# A nanobody against the strands of a Rhodococcus oxidase family protein

A proline on one of the target's strands lay among a tryptophan, a phenylalanine and a methionine of the starting nanobody. The target was a pyridoxamine 5'-phosphate oxidase family protein from Rhodococcus, and the site consisted almost entirely of strand residues, mixing aliphatic side chains with polar and charged ones.

Target sequence: MTTGPDAPLAPGRCMALLRSVPTGRLLYTEGALPAVHPVTFVAPNGEIIVPTGDDGWFERFDGGLLAFHAEQLEAPVRTGWSVVAIGRARLVRGTDGLRGFDGAHGVPWGIGTEDPLLVIDVEHISGRRATLPWWPGACS

Starting nanobody (VHH) sequence: EVQLVESGGGLVQPGRSLTLSCAASGFPIEYDWMGWYRQAPGKQRELVAAILLVQTEYADSVKGRFTISRDNAKNSIYLQMNSLRPEDTALYYCAAFRIFTEQMYWGQGTQVTVSS

Co-folded model of the target and the binder:
Amino acid sequence: MTTGPDAPLAPGRCMALLRSVPTGRLLYTEGALPAVHPVTFVAPNGEIIVPTGDDGWFERFDGGLLAFHAEQLEAPVRTGWSVVAIGRARLVRGTDGLRGFDGAHGVPWGIGTEDPLLVIDVEHISGRRATLPWWPGACS
Amino acid sequence: EVQLVESGGGLVQPGRSLTLSCAASGFPIEYDWMGWYRQAPGKQRELVAAILLVQTEYADSVKGRFTISRDNAKNSIYLQMNSLRPEDTALYYCAAFRIFTEQMYWGQGTQVTVSS
């Protein structure tokens, strides 16, 4: 059995880890309870950018604080990383409002310039190496 | 094996203070969402205070009177409740949302009664 304390990660490492995966989830409050919503994203310099597909549901986050989570786990050792970021969210159209792109050259998918993007300006970020509990008696 | 154990509730006079504690076991609380909820008789459970990293959140009815804090070394959160009023009477629950597993956990609750 391998166990150890989760180790914290430096903020720069956390941002690098976010850039290494294509999906994560928004963390928010609905009905006074935490809720999650899966999204694809990119994480250029200090921003998390989520395509909305022109879905009006994302308007609920404009102007407020929003948390984001991404992770990667490796089997069979049951270790990996988990990163949470928090920042002010805003809806923007096109890439002119993005600080991490130099125009359209850095957009990793075909996002239309008229479709809104949900952008989280990361203000706080924390991450850890994670080890999940394993079933009793499992072979390693 | 995740457990949340509240303590510190009791009967107190209006205007006085109480400190609630919640000791967590089975996970380190530093990186997860933690909160205090309350439920008065005949009412829905409501969020009182929450903490995630450096971000705190409070219900409007308790702002300026209640303070949530976290002690990572003791793996505990606290709710300092000042200027207590009869309307603060409720069963207070500690709650954790484990972000990594997306699981919500609740303590058993501790009763706070504010009465003459």

All structures and binding effects described here were computed, and none was measured. Numbering is sequential along each chain and follows no antibody scheme. Each design was made from the best one so far, called the reference, and compared with it.

## CDR2 over the aliphatic surface

The CDR2 swap L53G gave a poorer predicted binder. The leucine had rested against target V84, I86 and S126, whereas the glycine design could not be placed reliably on the target. Glycine removes the side chain and loosens the backbone, and either could have contributed. The starting design remained the reference.

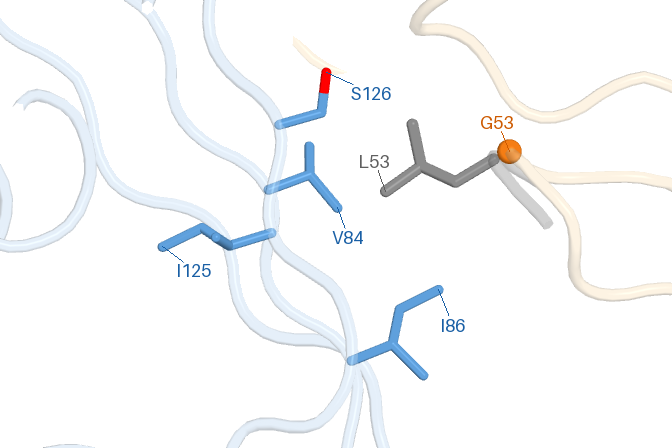
L53G overlaid on the reference pose near target V84, I86 and S126, with the old side chain gray, the new residue orange and target residues blue. Each close-up shows one of several predicted models, with close polar atoms joined by dashes; some don't hold up in repeat predictions, and the text doesn't count them.

## CDR3 and the surroundings of the proline

With F100S, in CDR3, the design ranked higher. The phenylalanine had touched target E71, L73, S82, A130 and L132. Serine gave up that packing, and a backbone hydrogen bond linked it to target R25. Binder I99 gained a backbone hydrogen bond to the same arginine, while binder L52 and F97 both came against target L27. The bulky ring may have kept the loop from settling, despite its many contacts. This design became the reference.

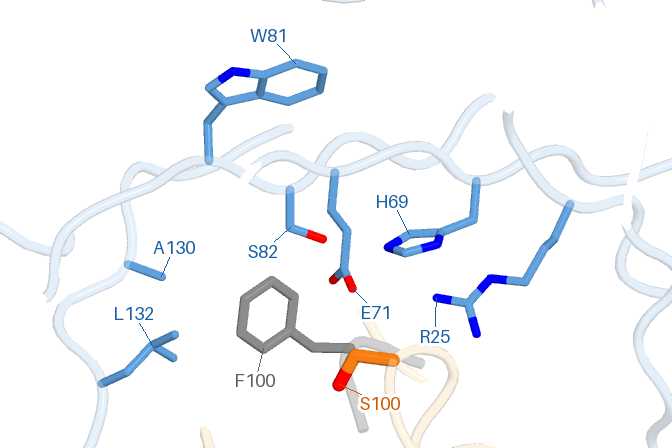
F100S beside target R25, E71, S82, A130 and L132.

Predicted binding was greatly reduced by F97I, also in CDR3. The phenylalanine had spanned target L27, P34 and V36, and no dependable pose emerged with isoleucine. Hydrophobicity alone was apparently insufficient, perhaps because a shorter, branched side chain could not cover the same surface as a flat ring.

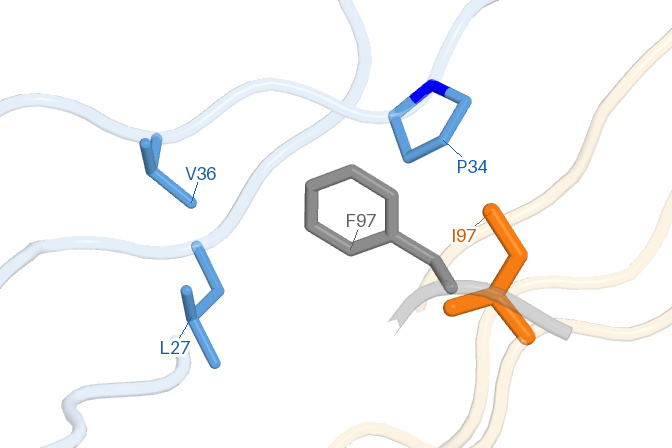
F97I with target L27, P34 and V36.

In CDR1, W33T ranked far lower. The tryptophan had lain against target P34, and with threonine the arrangement of the complex was uncertain. Proline rings pair favorably with aromatic faces, an interaction that a small, partly polar side chain probably could not replace.

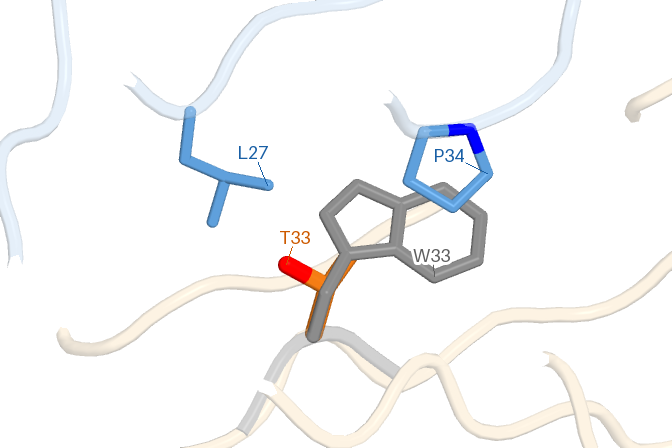
W33T overlaid on the reference pose, near target L27 and P34.

The CDR3 swap M104L left predicted binding essentially unchanged. Methionine had packed against target P34, while leucine only grazed target L33 and P34. Binder L52 also lost its contact with target V84, as did binder L53 with target S126. Leucine's similar size and nonpolar character may explain why it was tolerated despite these losses. The reference kept methionine.

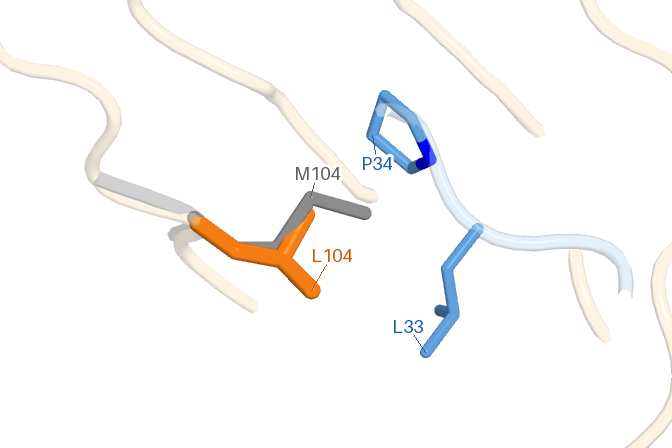
M104L next to target L33 and P34.

I99T, in the same loop, made a much poorer predicted binder. The isoleucine had sat against target L27 and H69, with a backbone hydrogen bond to target R25, but the threonine design had no well-defined pose. Threonine keeps the backbone and the branching, so its shorter, more polar side chain was the likely difficulty.

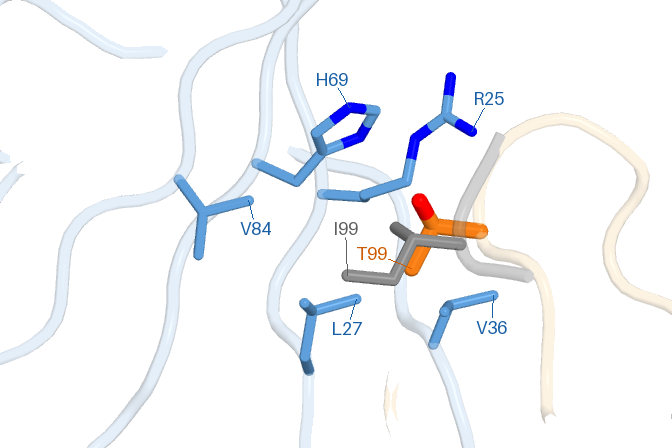
I99T among target R25, L27, V36, H69 and V84.

The design carrying M104F ranked far below the reference. Methionine's contact with target P34 gave way to a complex that could not be modelled with confidence. Since leucine had been tolerated, the larger, rigid ring may have fitted the available space poorly.

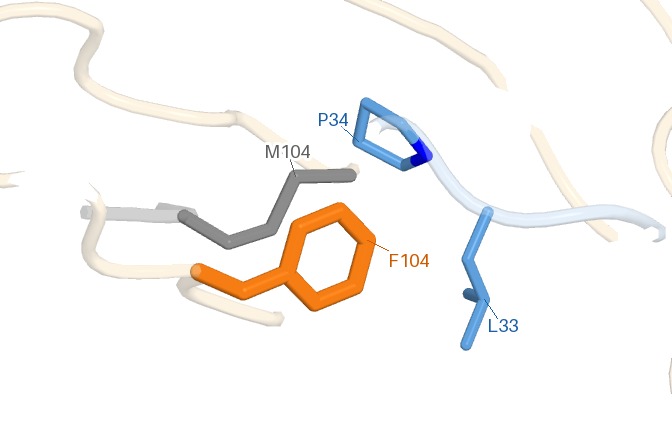
M104F alongside target L33 and P34.

M104W sharply reduced predicted binding. Where methionine had met target P34, tryptophan yielded no reliable placement. Together with the phenylalanine result, this suggested that an aromatic ring did not suit every position around the proline.

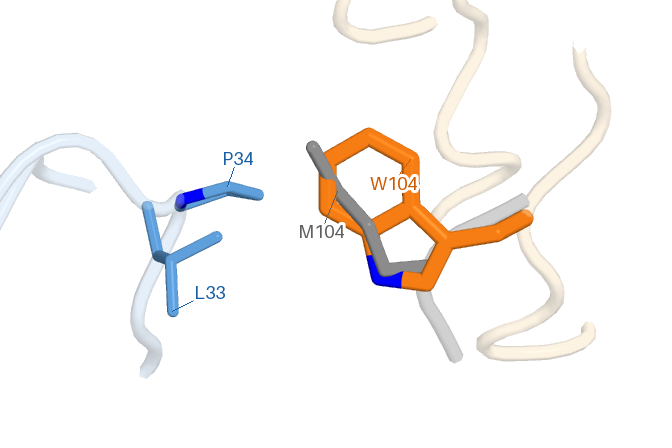
M104W with target L33 and P34.

Elsewhere in CDR3, I99Y produced a far poorer predicted binder. No trustworthy pose remained to compare with isoleucine's packing against target L27 and H69 or its backbone bond to target R25. Both a smaller and a larger hydroxyl-bearing residue had now fared badly, which pointed to a snug, nonpolar fit.

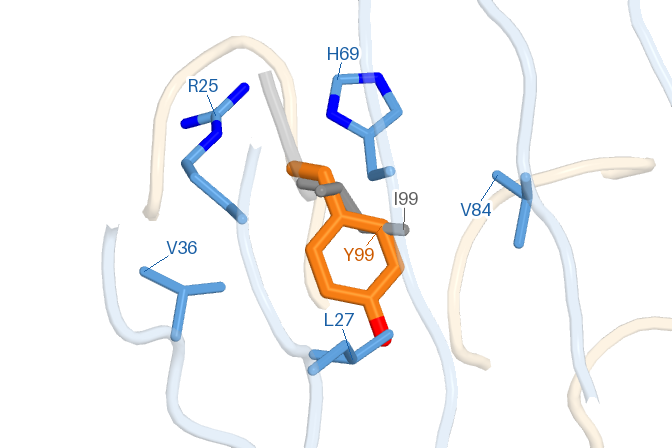
I99Y overlaid on the reference pose, near target R25, L27 and H69.

The paired swaps W33F and L53Y, in CDR1 and CDR2, ranked much lower. The original residues had covered target P34 and target V84, I86 and S126, respectively, and the new pair left the binding geometry unresolved. A smaller ring at the proline or crowding under CDR2 could have been responsible, but this design could not separate them.

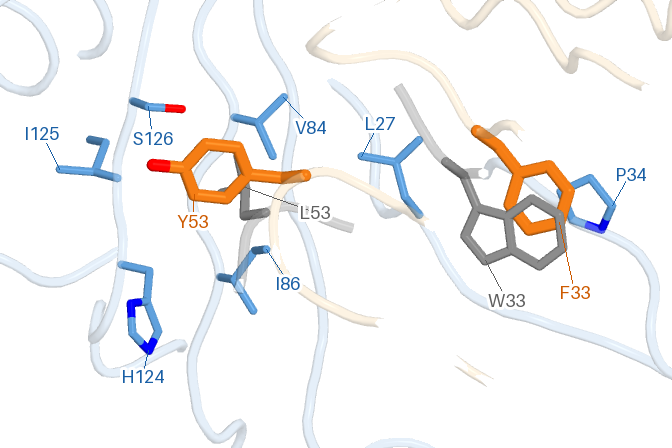
W33F and L53Y with target P34, V84, I86 and S126.

With M104A, predicted binding was heavily reduced. The design had no convincing pose, and a methyl group was probably too short to reach target P34 as methionine had. Taken together, the swaps here suggested a size window that admitted methionine and leucine, with alanine too small and the aromatics too bulky.

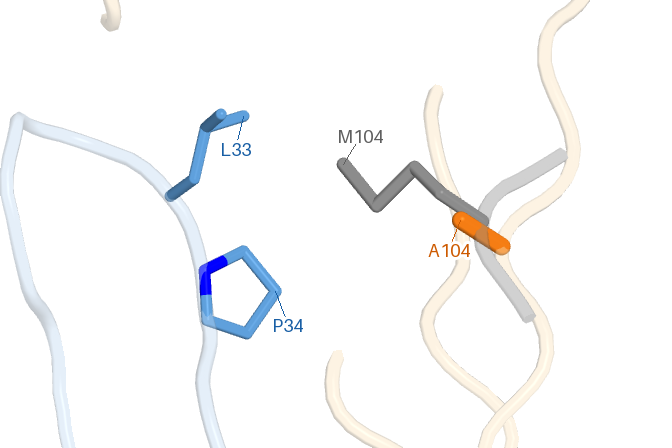
M104A overlaid on the reference pose, beside target L33 and P34.

W33F on its own was a much poorer predicted binder. Tryptophan's contact with target P34 was replaced by an uncertain placement, so this swap was damaging even without L53Y. As neither threonine nor phenylalanine could stand in, the position seemed to need the breadth or particular shape of the indole.

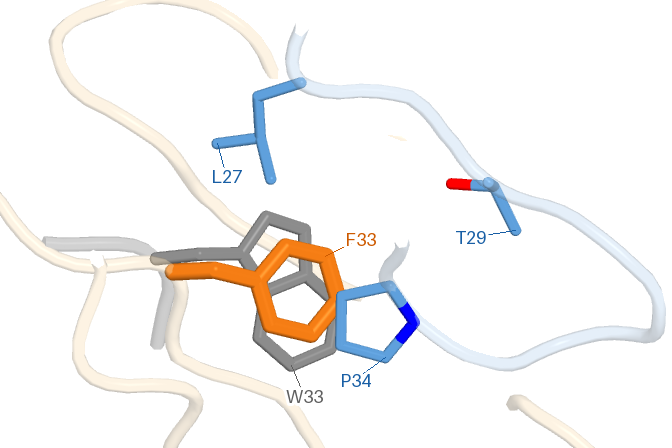
W33F near target L27, T29 and P34.

## Along CDR2

Combining L52D with L53I gave a design that ranked far lower. Binder L52 had contacted target L27, V84 and I86, and binder L53 had shared the latter two while also reaching target S126. The variant could not be positioned reliably. Burying a carboxylate against aliphatic side chains is usually costly, which made aspartate the natural suspect, although isoleucine's different branching could also have mattered.

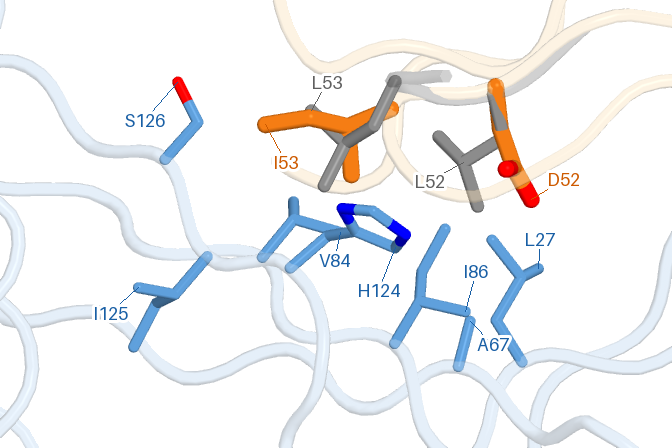
L52D and L53I overlaid on the reference pose, with target L27, V84, I86 and S126.

Predicted binding was strongly reduced by E57R. The glutamate had only brushed target T29, yet the arginine design lacked a credible pose. The charge reversal or added length might have been involved, but so light a contact did not explain so large an effect. The reference still carried F100S alone.

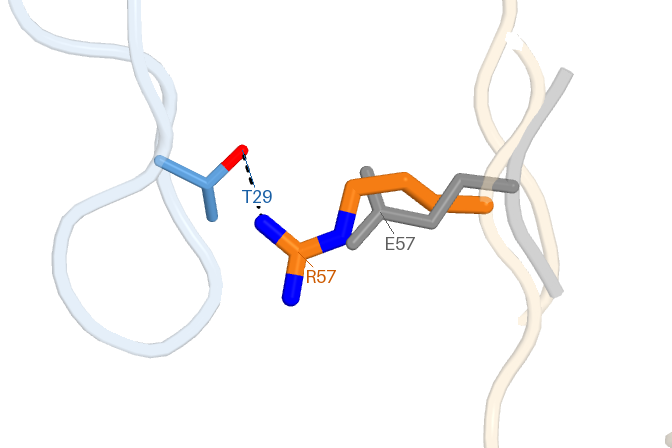
E57R beside target T29.

## CDR1 and CDR2 around the site

Y31N, in CDR1, improved predicted binding. Tyrosine had stretched along target S126, G127 and R128 and hydrogen-bonded to the backbone of that glycine. Asparagine confined itself to target S126, packing against it and forming a hydrogen bond. A compact polar group may have suited this strand better than a large ring. Y31N joined F100S in the reference.

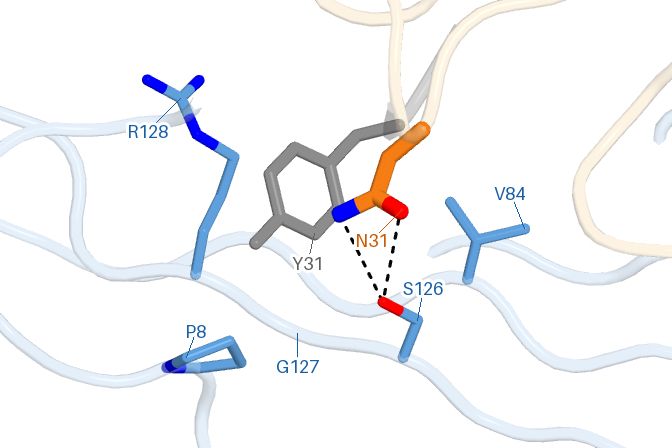
Y31N with target S126, G127 and R128.

D32E in CDR1 and Q55K in CDR2 together made a better predicted binder. Neither acid at binder position 32 held a steady contact with the target. At binder position 55, glutamine had touched target L65, and lysine reached target I86 as well, presumably through its long hydrocarbon stem. Binder S100 gained a hydrogen bond to target E71, while packing was lost between binder Y37 and target L33 and between binder L52 and target I86. Neither swap was tested alone, so the credit belonged to the pair, and both entered the reference.

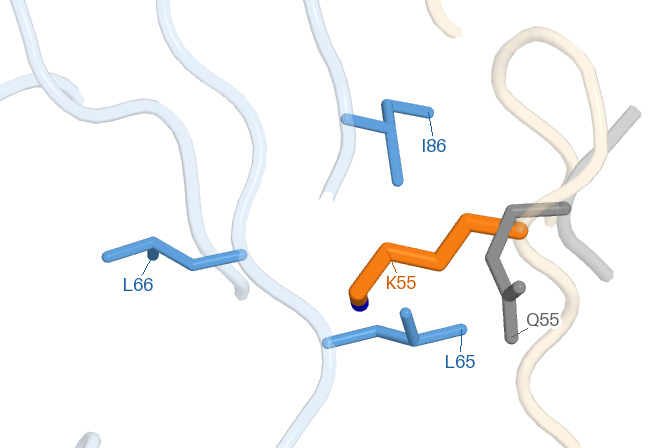
Q55K near target L65, L66 and I86.

The CDR1 swap P28A ranked about level with the reference. Proline and alanine each made only glancing contact with target R128, suggesting that little depended on the proline ring here. The swap was not carried forward.

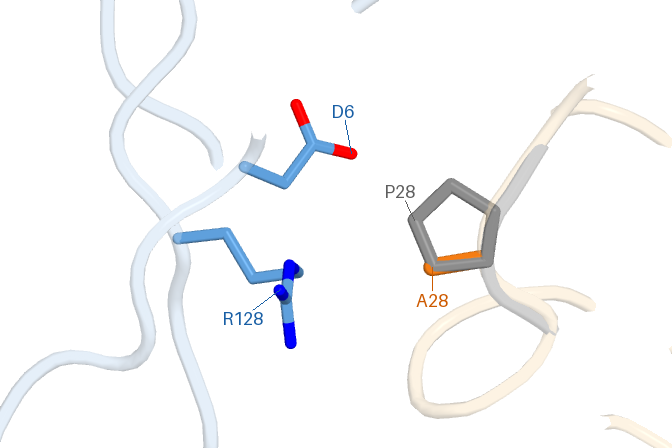
P28A with target D6 and R128.

Predicted binding was effectively unchanged by L52I in CDR2. Leucine had contacted target V84 in this reference. Isoleucine kept that contact and added target L27, which binder W33 now touched too. The extra contacts brought no clear benefit, and either aliphatic shape appeared acceptable. The reference retained leucine.

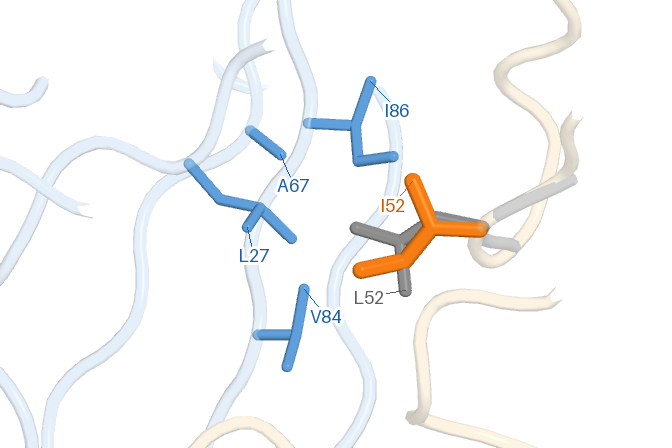
L52I among target L27, A67, V84 and I86.

## The interface as a whole

The best design carried Y31N, D32E, Q55K and F100S. It was a far better predicted binder than the start, and its interface was modelled with confidence.

Final sequence: EVQLVESGGGLVQPGRSLTLSCAASGFPIENEWMGWYRQAPGKQRELVAAILLVKTEYADSVKGRFTISRDNAKNSIYLQMNSLRPEDTALYYCAAFRISTEQMYWGQGTQVTVSS

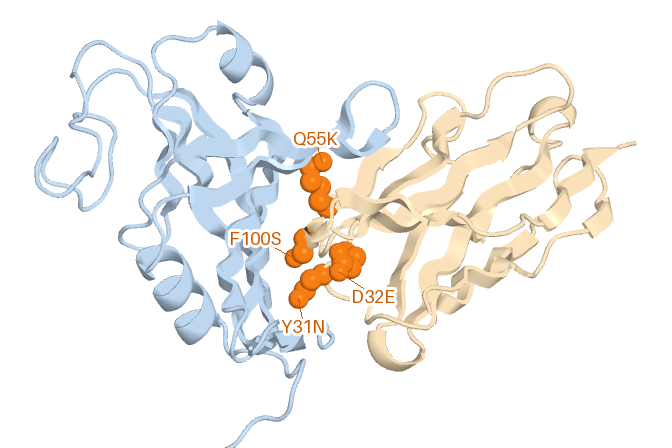
The final complex, with the target pale blue, the binder pale orange and the side chains that differ from the start as orange spheres.

The predictions favored a closely fitted nonpolar center. Around target P34, that meant tryptophan at binder position 33, phenylalanine at 97 and a medium-sized methionine or leucine at 104. Binder I99 suited target L27 and H69. Over target V84 and its neighbors, the preference was for leucine or isoleucine at binder position 52 and leucine at 53.

Around that center, the predictions favored small polar residues over the original aromatics, with binder N31 at target S126 and binder S100 near target R25 and E71. They also favored binder E32 and K55 as a pair. The best model included salt bridges from binder E30 to target R128 and from binder E102 to target R25, plus a hydrogen bond from framework Y37 to the backbone of target A32, though no swap tested these.

On the binder, the predictions argued against shrinking W33, F97 or L53, putting threonine or tyrosine at 99, and putting alanine or an aromatic at 104. They also disfavored combining L52D with L53I, and placing arginine at binder position 57, where the best design's glutamate hydrogen-bonded to target T29.